Substitutions in a minibinder against PTS fructose transporter subunit IIA

The surface that the binder covers on its target, PTS fructose transporter subunit IIA from Bacillota, is made up of helices, neighbouring loops and a short stretch of strand. It mixes nonpolar side chains with polar and charged ones. The binder is a 69-residue minibinder with two main helices. All structures and changes in binding described here come from computation rather than experiment.

Target sequence: MDKIIVKDLINLSLRAKDKENAIKEMASMMESCQRLNDKEEYIRVVMEREGLSTTGIGFGVGIPHGKSNSVNIPTLAFGRSREGIEWQSLDDKPVHMVFLIGVPESSASNEHLRILALLSRKLMDENFRKNLMEIENEDELLSILGEVFKHIAA

Starting binder sequence: DDDEEVEKMILSFLMIMLEAILEAIEENEEDGDDEADGEEVDEIYEEFFAFVAEFKKYLKEMRERERER

Backbone model:
Amino acid sequence: MDKIIVKDLINLSLRAKDKENAIKEMASMMESCQRLNDKEEYIRVVMEREGLSTTGIGFGVGIPHGKSNSVNIPTLAFGRSREGIEWQSLDDKPVHMVFLIGVPESSASNEHLRILALLSRKLMDENFRKNLMEIENEDELLSILGEVFKHIAA
Amino acid sequence: DDDEEVEKMILSFLMIMLEAILEAIEENEEDGDDEADGEEVDEIYEEFFAFVAEFKKYLKEMRERERER
């Protein structure tokens, strides 16, 4: 239960069509996995960060994130939308893969940075992005993401 | 152009990483002056420089593809 991502934090068919609703849909997943003690506060923190600059980084990827007392343990949720989600991305294209990241305020000061750095290095790899878009087996996808973050645990 | 899009993605990651670095540094300043804070700052810089090293590698590879065109 202390892993950053578990199977129920993977959603291969997000329904949301825009950024805010995608963050809400995925935050509900995190709450259902007991990763949040205050879902609405977490959403507020993430949306506040999004308001400063989009986390739609290109190639169909969004990495909304927030550090907050509303998060119980470091958590990553993965969501995919083949139809695309409006994210006001820097490349003006929709997001198809969302990596929602939550870190408790009690975490080490660099924990948020460590998660983002690990994800960044993998997302620069075109084959990694292609695999995440093509895999339909949640257990296989969990294995791939779990390996990336195996040293990140509460 | 694929190279331009990769460059934009890398710059986006750098901006997000800089944001996280500044946040982590501010948290250490608020927490005081003990020696443990210095070690966390060093780890923050190590993660950032590791990322920068990978960025330089991708730029070199993109430049080599451009030259061979």

Every substitution is in the binder, and residues of the target are identified as such. Each variant is made from the running best and compared with it. At first this is the starting design, which cannot be placed reliably on the target.

Glu5Val, near the beginning of helix 1, leaves predicted affinity essentially unchanged. It trades a negative charge for a small, branched nonpolar side chain. Neither design has a well-defined binding mode, so there are no dependable contacts to compare, and the starting design is retained.

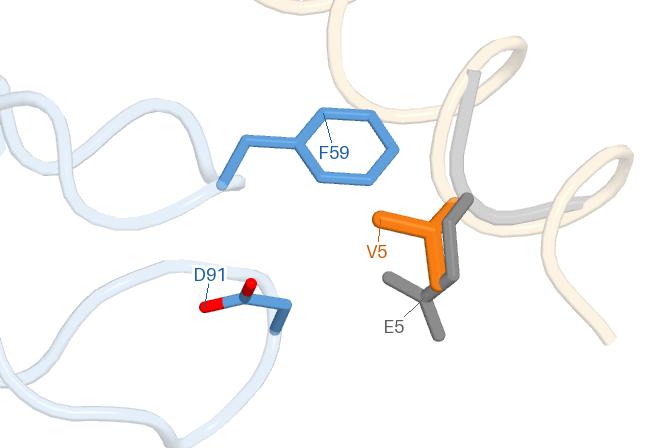
Glu5Val with target Phe59 and Asp91, showing the old side chain in gray, the new one in orange and target residues in blue. Here and below, any dashes link polar atoms that lie close in one sampled model; only those that persist from model to model count as bonds in the text.

Met17Asp, in the middle of helix 1, gives a poorer predicted binder and is set aside. The position on the target remains uncertain, so contacts do not explain the loss. Aspartate is costly to bury and less favorable in a helix than methionine, and either property could contribute.

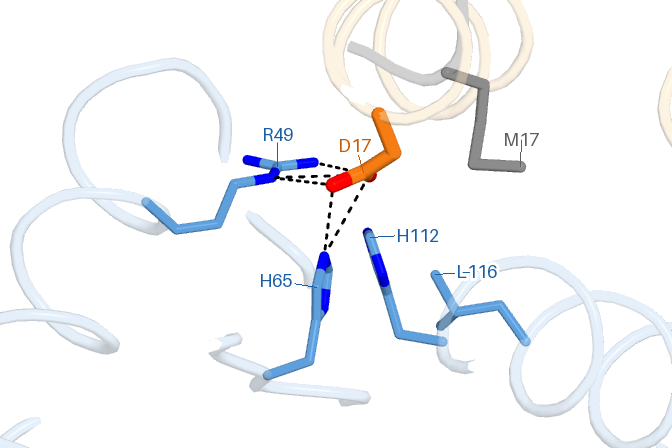
Met17Asp with target Arg49, His65, His112 and Leu116, the earlier binder superimposed on the variant's pose.

Ile44Thr, in helix 2, has no appreciable predicted effect. The side chain keeps its branch but becomes smaller and more polar. The binder still lacks a reliable placement, and the starting design remains the running best.

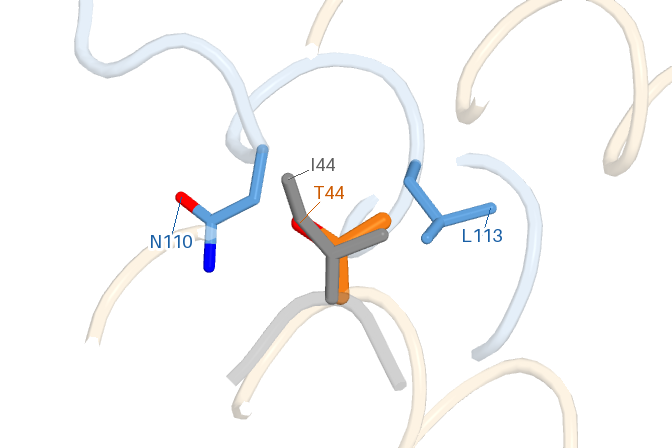
Ile44Thr with target Asn110 and Leu113.

With Ala20Ile + Asn28Ile, both in helix 1, predicted affinity increases. The binder now takes a well-defined position, with Ile20 resting against target His65, His112, Leu113 and Leu116, while Ile28 only grazes target Ser109. Isoleucine offers these rings and aliphatic chains more nonpolar surface than alanine does, although the two substitutions are not tested separately and neither can be credited alone. This variant becomes the running best.

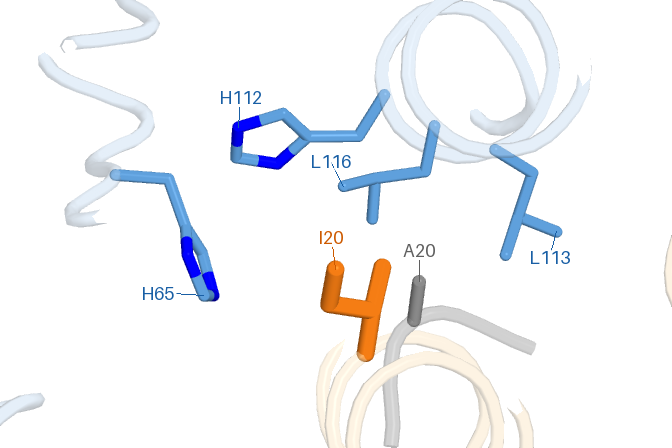
Ala20Ile with target His65, His112, Leu113 and Leu116.

Phe51Met, in helix 2, is predicted to be neutral. Phe51 lies against target Ala117 and Ser120, whereas methionine keeps only the Ala117 contact. Elsewhere, binder Met17 loses its contact with target Ala117, and binder Asp1 loses a backbone hydrogen bond to target Glu126. A flexible nonpolar chain seems an adequate replacement for the ring here, but it brings no advantage and Phe51 stays.

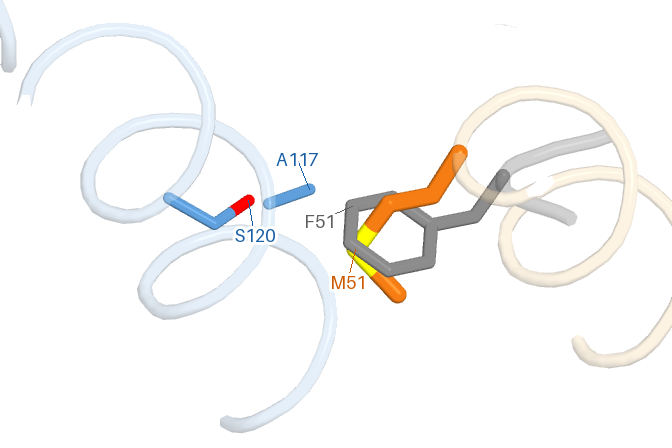
Phe51Met with target Ala117 and Ser120.

Ser12Thr, in helix 1, makes little difference to predicted affinity. Serine touches target Ile57, and threonine, with its extra methyl group, also reaches target Leu90. The backbone hydrogen bond from binder Asp1 to target Glu126 is again absent. The added contact may be too small to matter or may be offset by that loss, and Ser12 is kept.

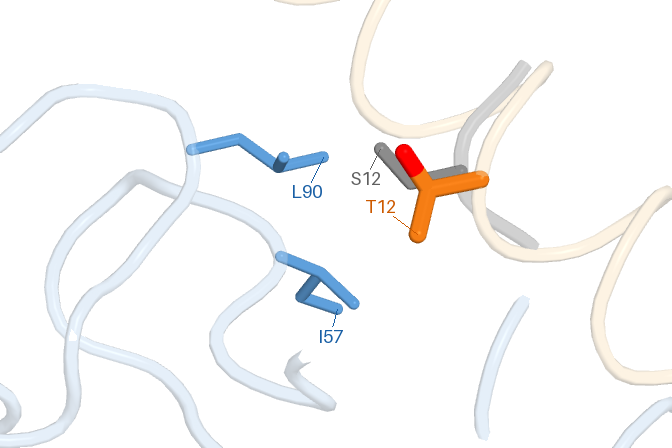
Ser12Thr with target Ile57 and Leu90.

Glu19Arg + Ile28Val + Glu40Lys + Glu54Leu, spread over both helices, is expected to reduce affinity. In the running best, Glu19 forms a salt bridge with target Arg49 and a hydrogen bond to target Ser53, and Glu54 lies along target Arg121 and pairs with its charge. Ile28 and Glu40 make only glancing contact with target Ser109. The variant has no dependable placement and is discarded. Removing the acidic partners of both arginines, and putting a positive charge near one of them, is a plausible cause, but the individual effects are unresolved.

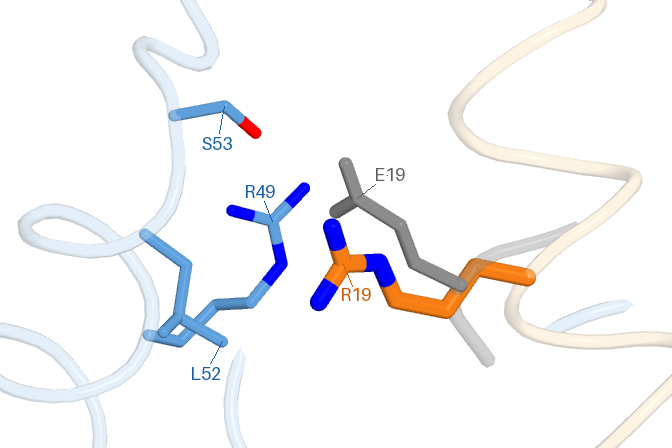
Glu19Arg with target Arg49, Leu52 and Ser53.

For Glu47Asn, in helix 2, the predicted effect is negative. Glu47 sits against target Asn110, and with asparagine in its place the binding mode becomes uncertain. Asparagine is shorter, uncharged and less suited to a helix, so the loss could reflect reach, charge or helix stability. Glu47 is retained.

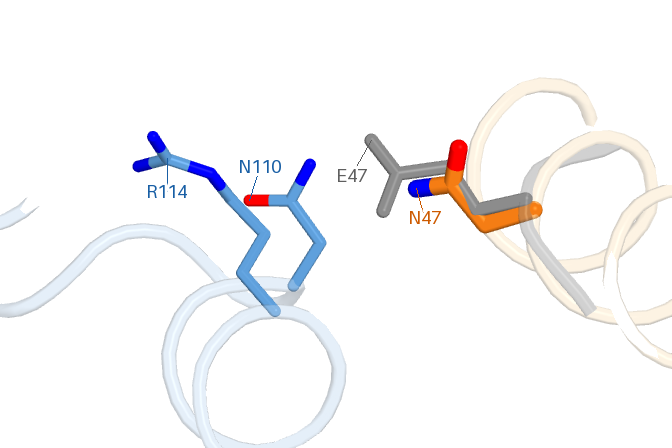
Glu47Asn with target Asn110 and Arg114, the variant superimposed on the earlier design's pose.

Ile20Thr leaves predicted affinity about where it is. Threonine keeps the contacts with target His112, Leu113 and Leu116 but not the one with target His65. Binder Ile16 gains contact with target Leu116, while Asp1 loses its backbone hydrogen bond to target Glu126. This helix 1 site apparently accepts a smaller branched residue, even one bearing a hydroxyl. The running best keeps Ile20.

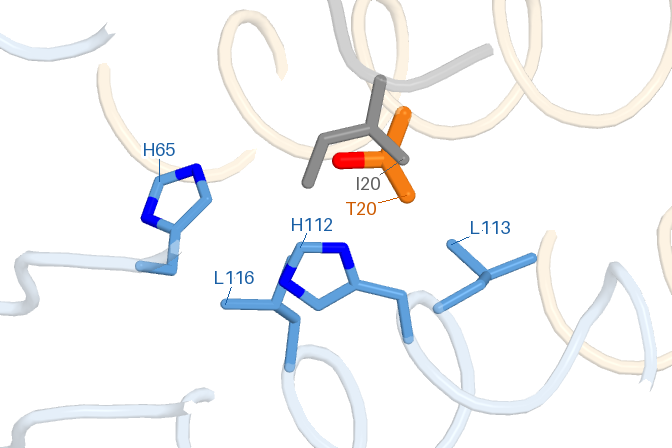
Ile20Thr with target His65, His112, Leu113 and Leu116.

Phe13Leu, in helix 1, gives a better predicted binder. Phenylalanine contacts target Ile57, Ile63, Ser120 and Leu123, of which leucine keeps only Ile57 and Ser120. Meanwhile binder Ile16, one turn along, comes to rest on target Leu116. The smaller side chain may let the helix settle more comfortably while keeping the site nonpolar, so touching more residues need not mean a better fit. Leu13 is carried forward.

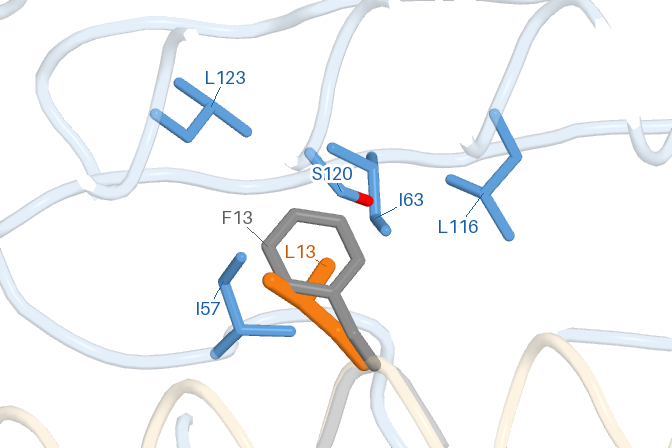
Phe13Leu with target Ile57, Ile63, Leu116, Ser120 and Leu123.

Met17Lys produces a large predicted loss and is not kept. Met17 lies against target Leu113, Leu116 and Ala117, and the lysine variant can no longer be positioned with confidence. These nonpolar side chains offer nothing to compensate a charge for the water it sheds. Together with Met17Asp, the result suggests that charge of either sign is unwelcome here.

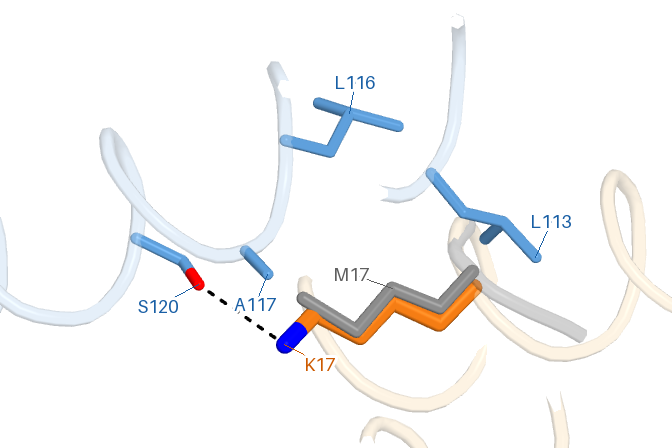
Met17Lys with target Leu113, Leu116, Ala117 and Ser120.

With Leu13Tyr + Phe51Leu, one in each helix, predicted affinity decreases sharply. Beforehand, Leu13 contacts target Ile57 and Ser120, and Phe51 contacts target Ser120 and Arg121; afterwards no reliable arrangement emerges. Tyrosine restores a ring where leucine is preferred to phenylalanine and adds a hydroxyl, which may crowd the site. Losing the ring at position 51 could also contribute, and neither substitution is adopted.

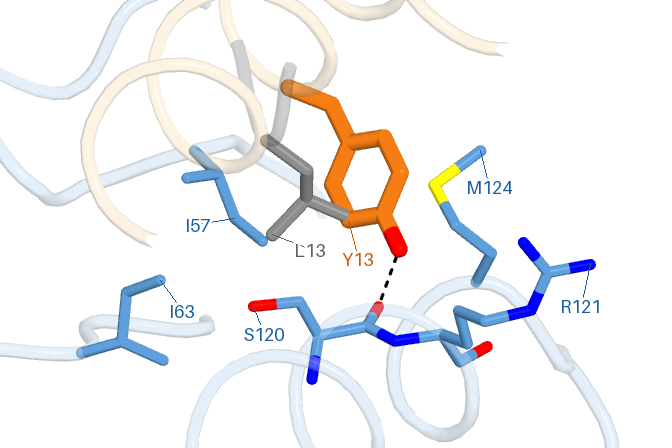
Leu13Tyr with target Ile57, Ile63, Ser120, Arg121 and Met124.

Ser12Phe + Glu47Arg is a much poorer predicted binder. In the running best, Ser12 meets target Ile57 and Glu47 lies against target Leu113 and Arg114, but the variant's contacts cannot be assigned. Phenylalanine may be too bulky for a site that takes serine or threonine, and Arg47 may be repelled by target Arg114. Either or both could be responsible, and the running best stands.

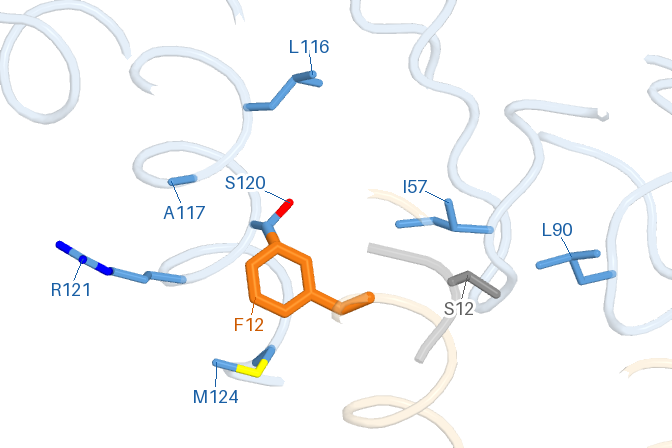
Ser12Phe with target residues including Ile57, Leu90, Leu116 and Ser120.

Asp1Trp + Val6Trp + Glu40Thr + Glu54Gln is expected to reduce affinity greatly. Asp1, in the loop before helix 1, touches target Phe59 and Glu126 and forms a salt bridge with target Arg129. Val6 also meets target Phe59, Glu40 brushes target Ser109, and Glu54 pairs with target Arg121. The variant, whose placement is uncertain, removes the charges needed for both salt bridges and adds bulky rings near the amino terminus. Lost attraction and crowding are both possible causes, and the set is rejected.

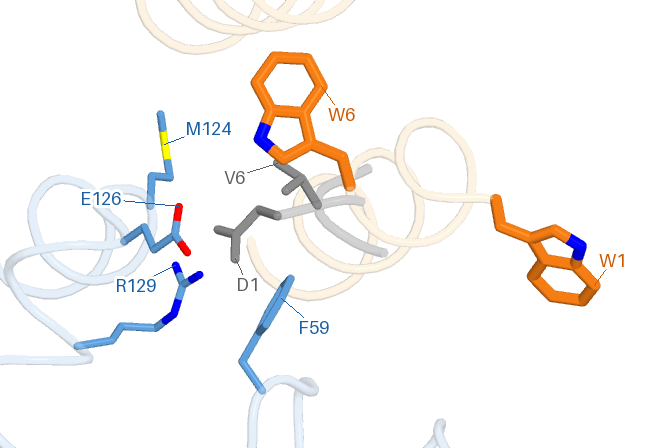
Asp1Trp + Val6Trp with target Phe59, Met124, Glu126 and Arg129, the variant superimposed on the earlier design's pose.

Asp1Leu, made alone, brings a predicted loss. Leucine still touches target Phe59 and Glu126, and it removes a close approach of like charges with the latter, but it cannot form the salt bridge with target Arg129. Binder Glu47 also loses contact with target Leu113. The attraction to the arginine seems to outweigh the nearby repulsion, and Asp1 is retained.

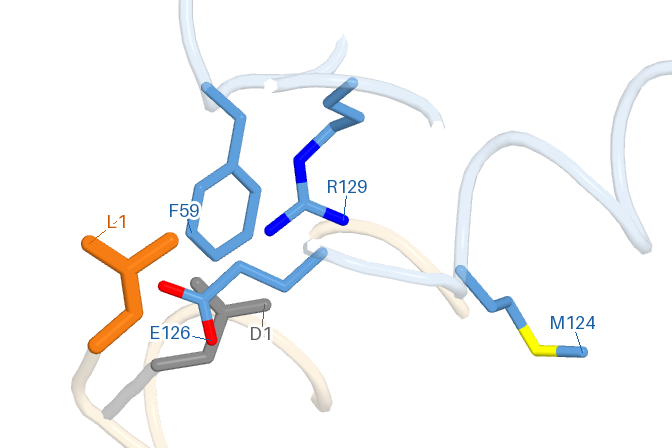
Asp1Leu with target Phe59, Met124, Glu126 and Arg129.

Met17Gly produces a large predicted gain. Where methionine presses against target Leu113, Leu116 and Ala117, glycine only skims the two leucines. On helix 2, Glu40 gains a hydrogen bond to target Ser109, and Glu47 leaves target Leu113 and Arg114 to contact and hydrogen-bond with target Asn110. Glycine usually destabilizes a helix, but removing the side chain may allow the binder to seat itself better on the target. Read with the aspartate and lysine variants, this suggests a tight, nonpolar spot that favors minimal bulk and no charge. Gly17 joins the running best.

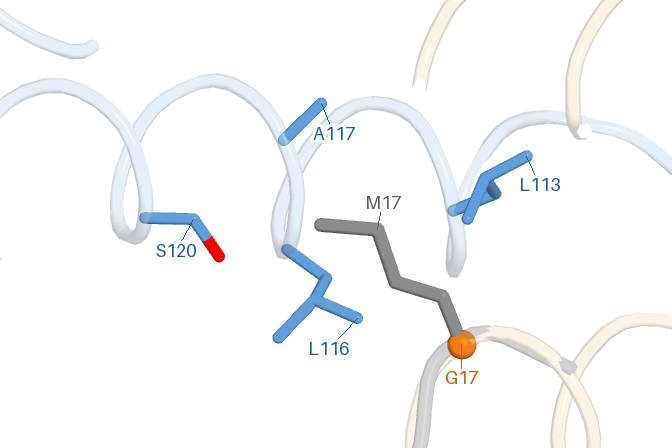
Met17Gly with target Leu113, Leu116, Ala117 and Ser120.

For Glu5Ala + Glu47Leu, the predicted effect is strongly negative. Ala5 touches target Phe59, as Glu5 does. Leu47 contacts target Asn110, Leu113 and Arg114 but cannot make glutamate's hydrogen bond to Asn110. Although binder Ala24 gains contact with target Ser109, Glu40 loses its hydrogen bond to that serine and Phe51 parts from target Leu113. The new packing appears not to make up for the lost polar interactions, though a contribution from Ala5 cannot be excluded. The pair is dropped.

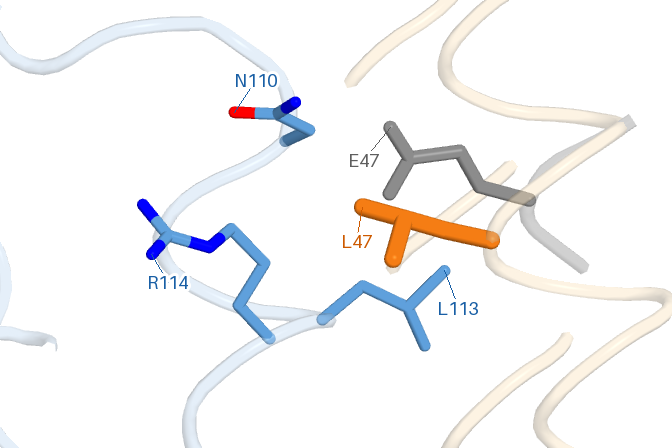
Glu47Leu with target Asn110, Leu113 and Arg114.

With Glu5Ala + Glu40Gln + Glu47Leu + Phe55Met, predicted affinity decreases. Ala5 again meets target Phe59, Gln40 has no lasting contact, and Leu47 lies on target Leu113 and Arg114, so the hydrogen bonds to target Ser109 and Asn110 are both gone. Met55 keeps phenylalanine's contact with target Met124 but not with Ser120, and Phe51 again leaves target Leu113. The result is consistent with a role for the helix 2 hydrogen bonds, but the contacts do not show why the loss is milder than in the preceding variant. The running best is unchanged.

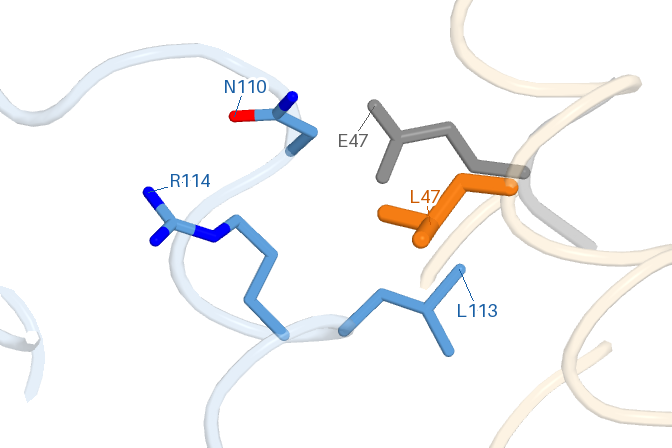
Glu47Leu in the four-substitution variant, with target Asn110, Leu113 and Arg114.

Val6Arg + Glu27Asp + Phe48Tyr + Lys56Glu is expected to enhance affinity. In helix 1, Arg6 keeps valine's contact with target Phe59, and Asp27, like the glutamate it replaces, forms a salt bridge with target Lys67 while lying near target Glu105. In helix 2, Tyr48 rests against target Leu113, which Phe48 scarcely reaches, and position 56 has no consistent contact in either form. Elsewhere, binder Glu23 approaches the like charge of target Glu105, Phe55 leaves target Ser120, and Tyr58 loses a hydrogen bond to the backbone of target Met124. Firmer packing at position 48 may help, but these mixed changes do not single out a cause. All four substitutions are carried forward.

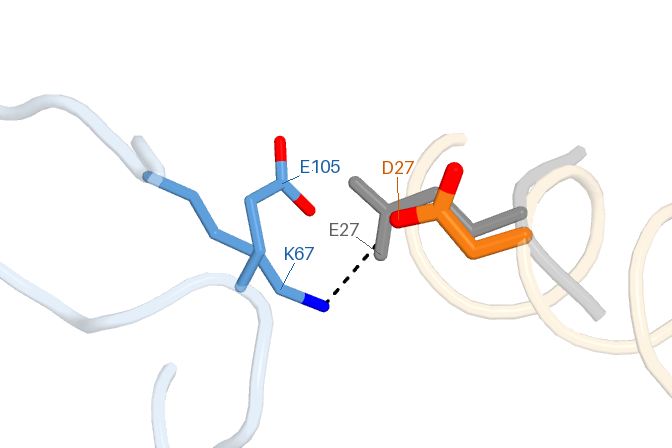
Glu27Asp with target Lys67 and Glu105.

The overall best design is therefore the starting sequence with Val6Arg + Phe13Leu + Met17Gly + Ala20Ile + Glu27Asp + Asn28Ile + Phe48Tyr + Lys56Glu. It is a far better predicted binder than the starting design, and its interface is modelled with confidence.

Final binder sequence: DDDEEREKMILSLLMIGLEIILEAIEDIEEDGDDEADGEEVDEIYEEYFAFVAEFEKYLKEMRERERER

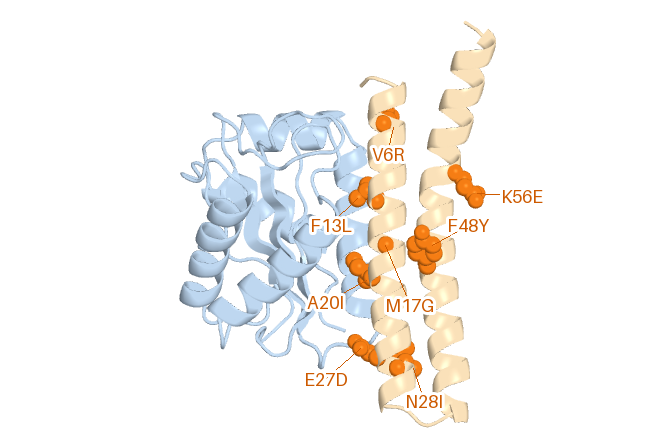
The final complex, with the target in pale blue, the binder in pale orange and side chains that differ from the starting design as orange spheres.

For this target, the predictions favor a nonpolar binder face with carefully sized side chains. On helix 1, Met9, Leu13 and Ile16 together cover target Ile57, Phe59, Ile63, Leu116, Ser120, Leu123 and Met124, and leucine is preferred to phenylalanine at position 13. Glycine is the best of the residues tried at position 17, while a branched isoleucine or threonine at position 20 suits target His112, Leu113 and Leu116. Helix 2 adds aromatic cover, with Tyr48 and Phe51 over target Leu113 and Phe55 and Tyr58 over target Met124, although methionine is tolerated at position 51 in an earlier design.

Around this core, the predictions favor acidic side chains. Binder Asp1, Glu19, Asp27 and Glu54 pair with target Arg129, Arg49, Lys67 and Arg121, respectively, and Glu40 and Glu47 hydrogen-bond to target Ser109 and Asn110. Single substitutions support this preference at positions 1 and 47, whereas the other sites rest on modelled contacts and combined changes. The features to avoid, by the same predictions, are charge or a long side chain at position 17, an aromatic ring at position 13 and possibly at 12, and neutral or positive replacements for the acidic residues along the rim.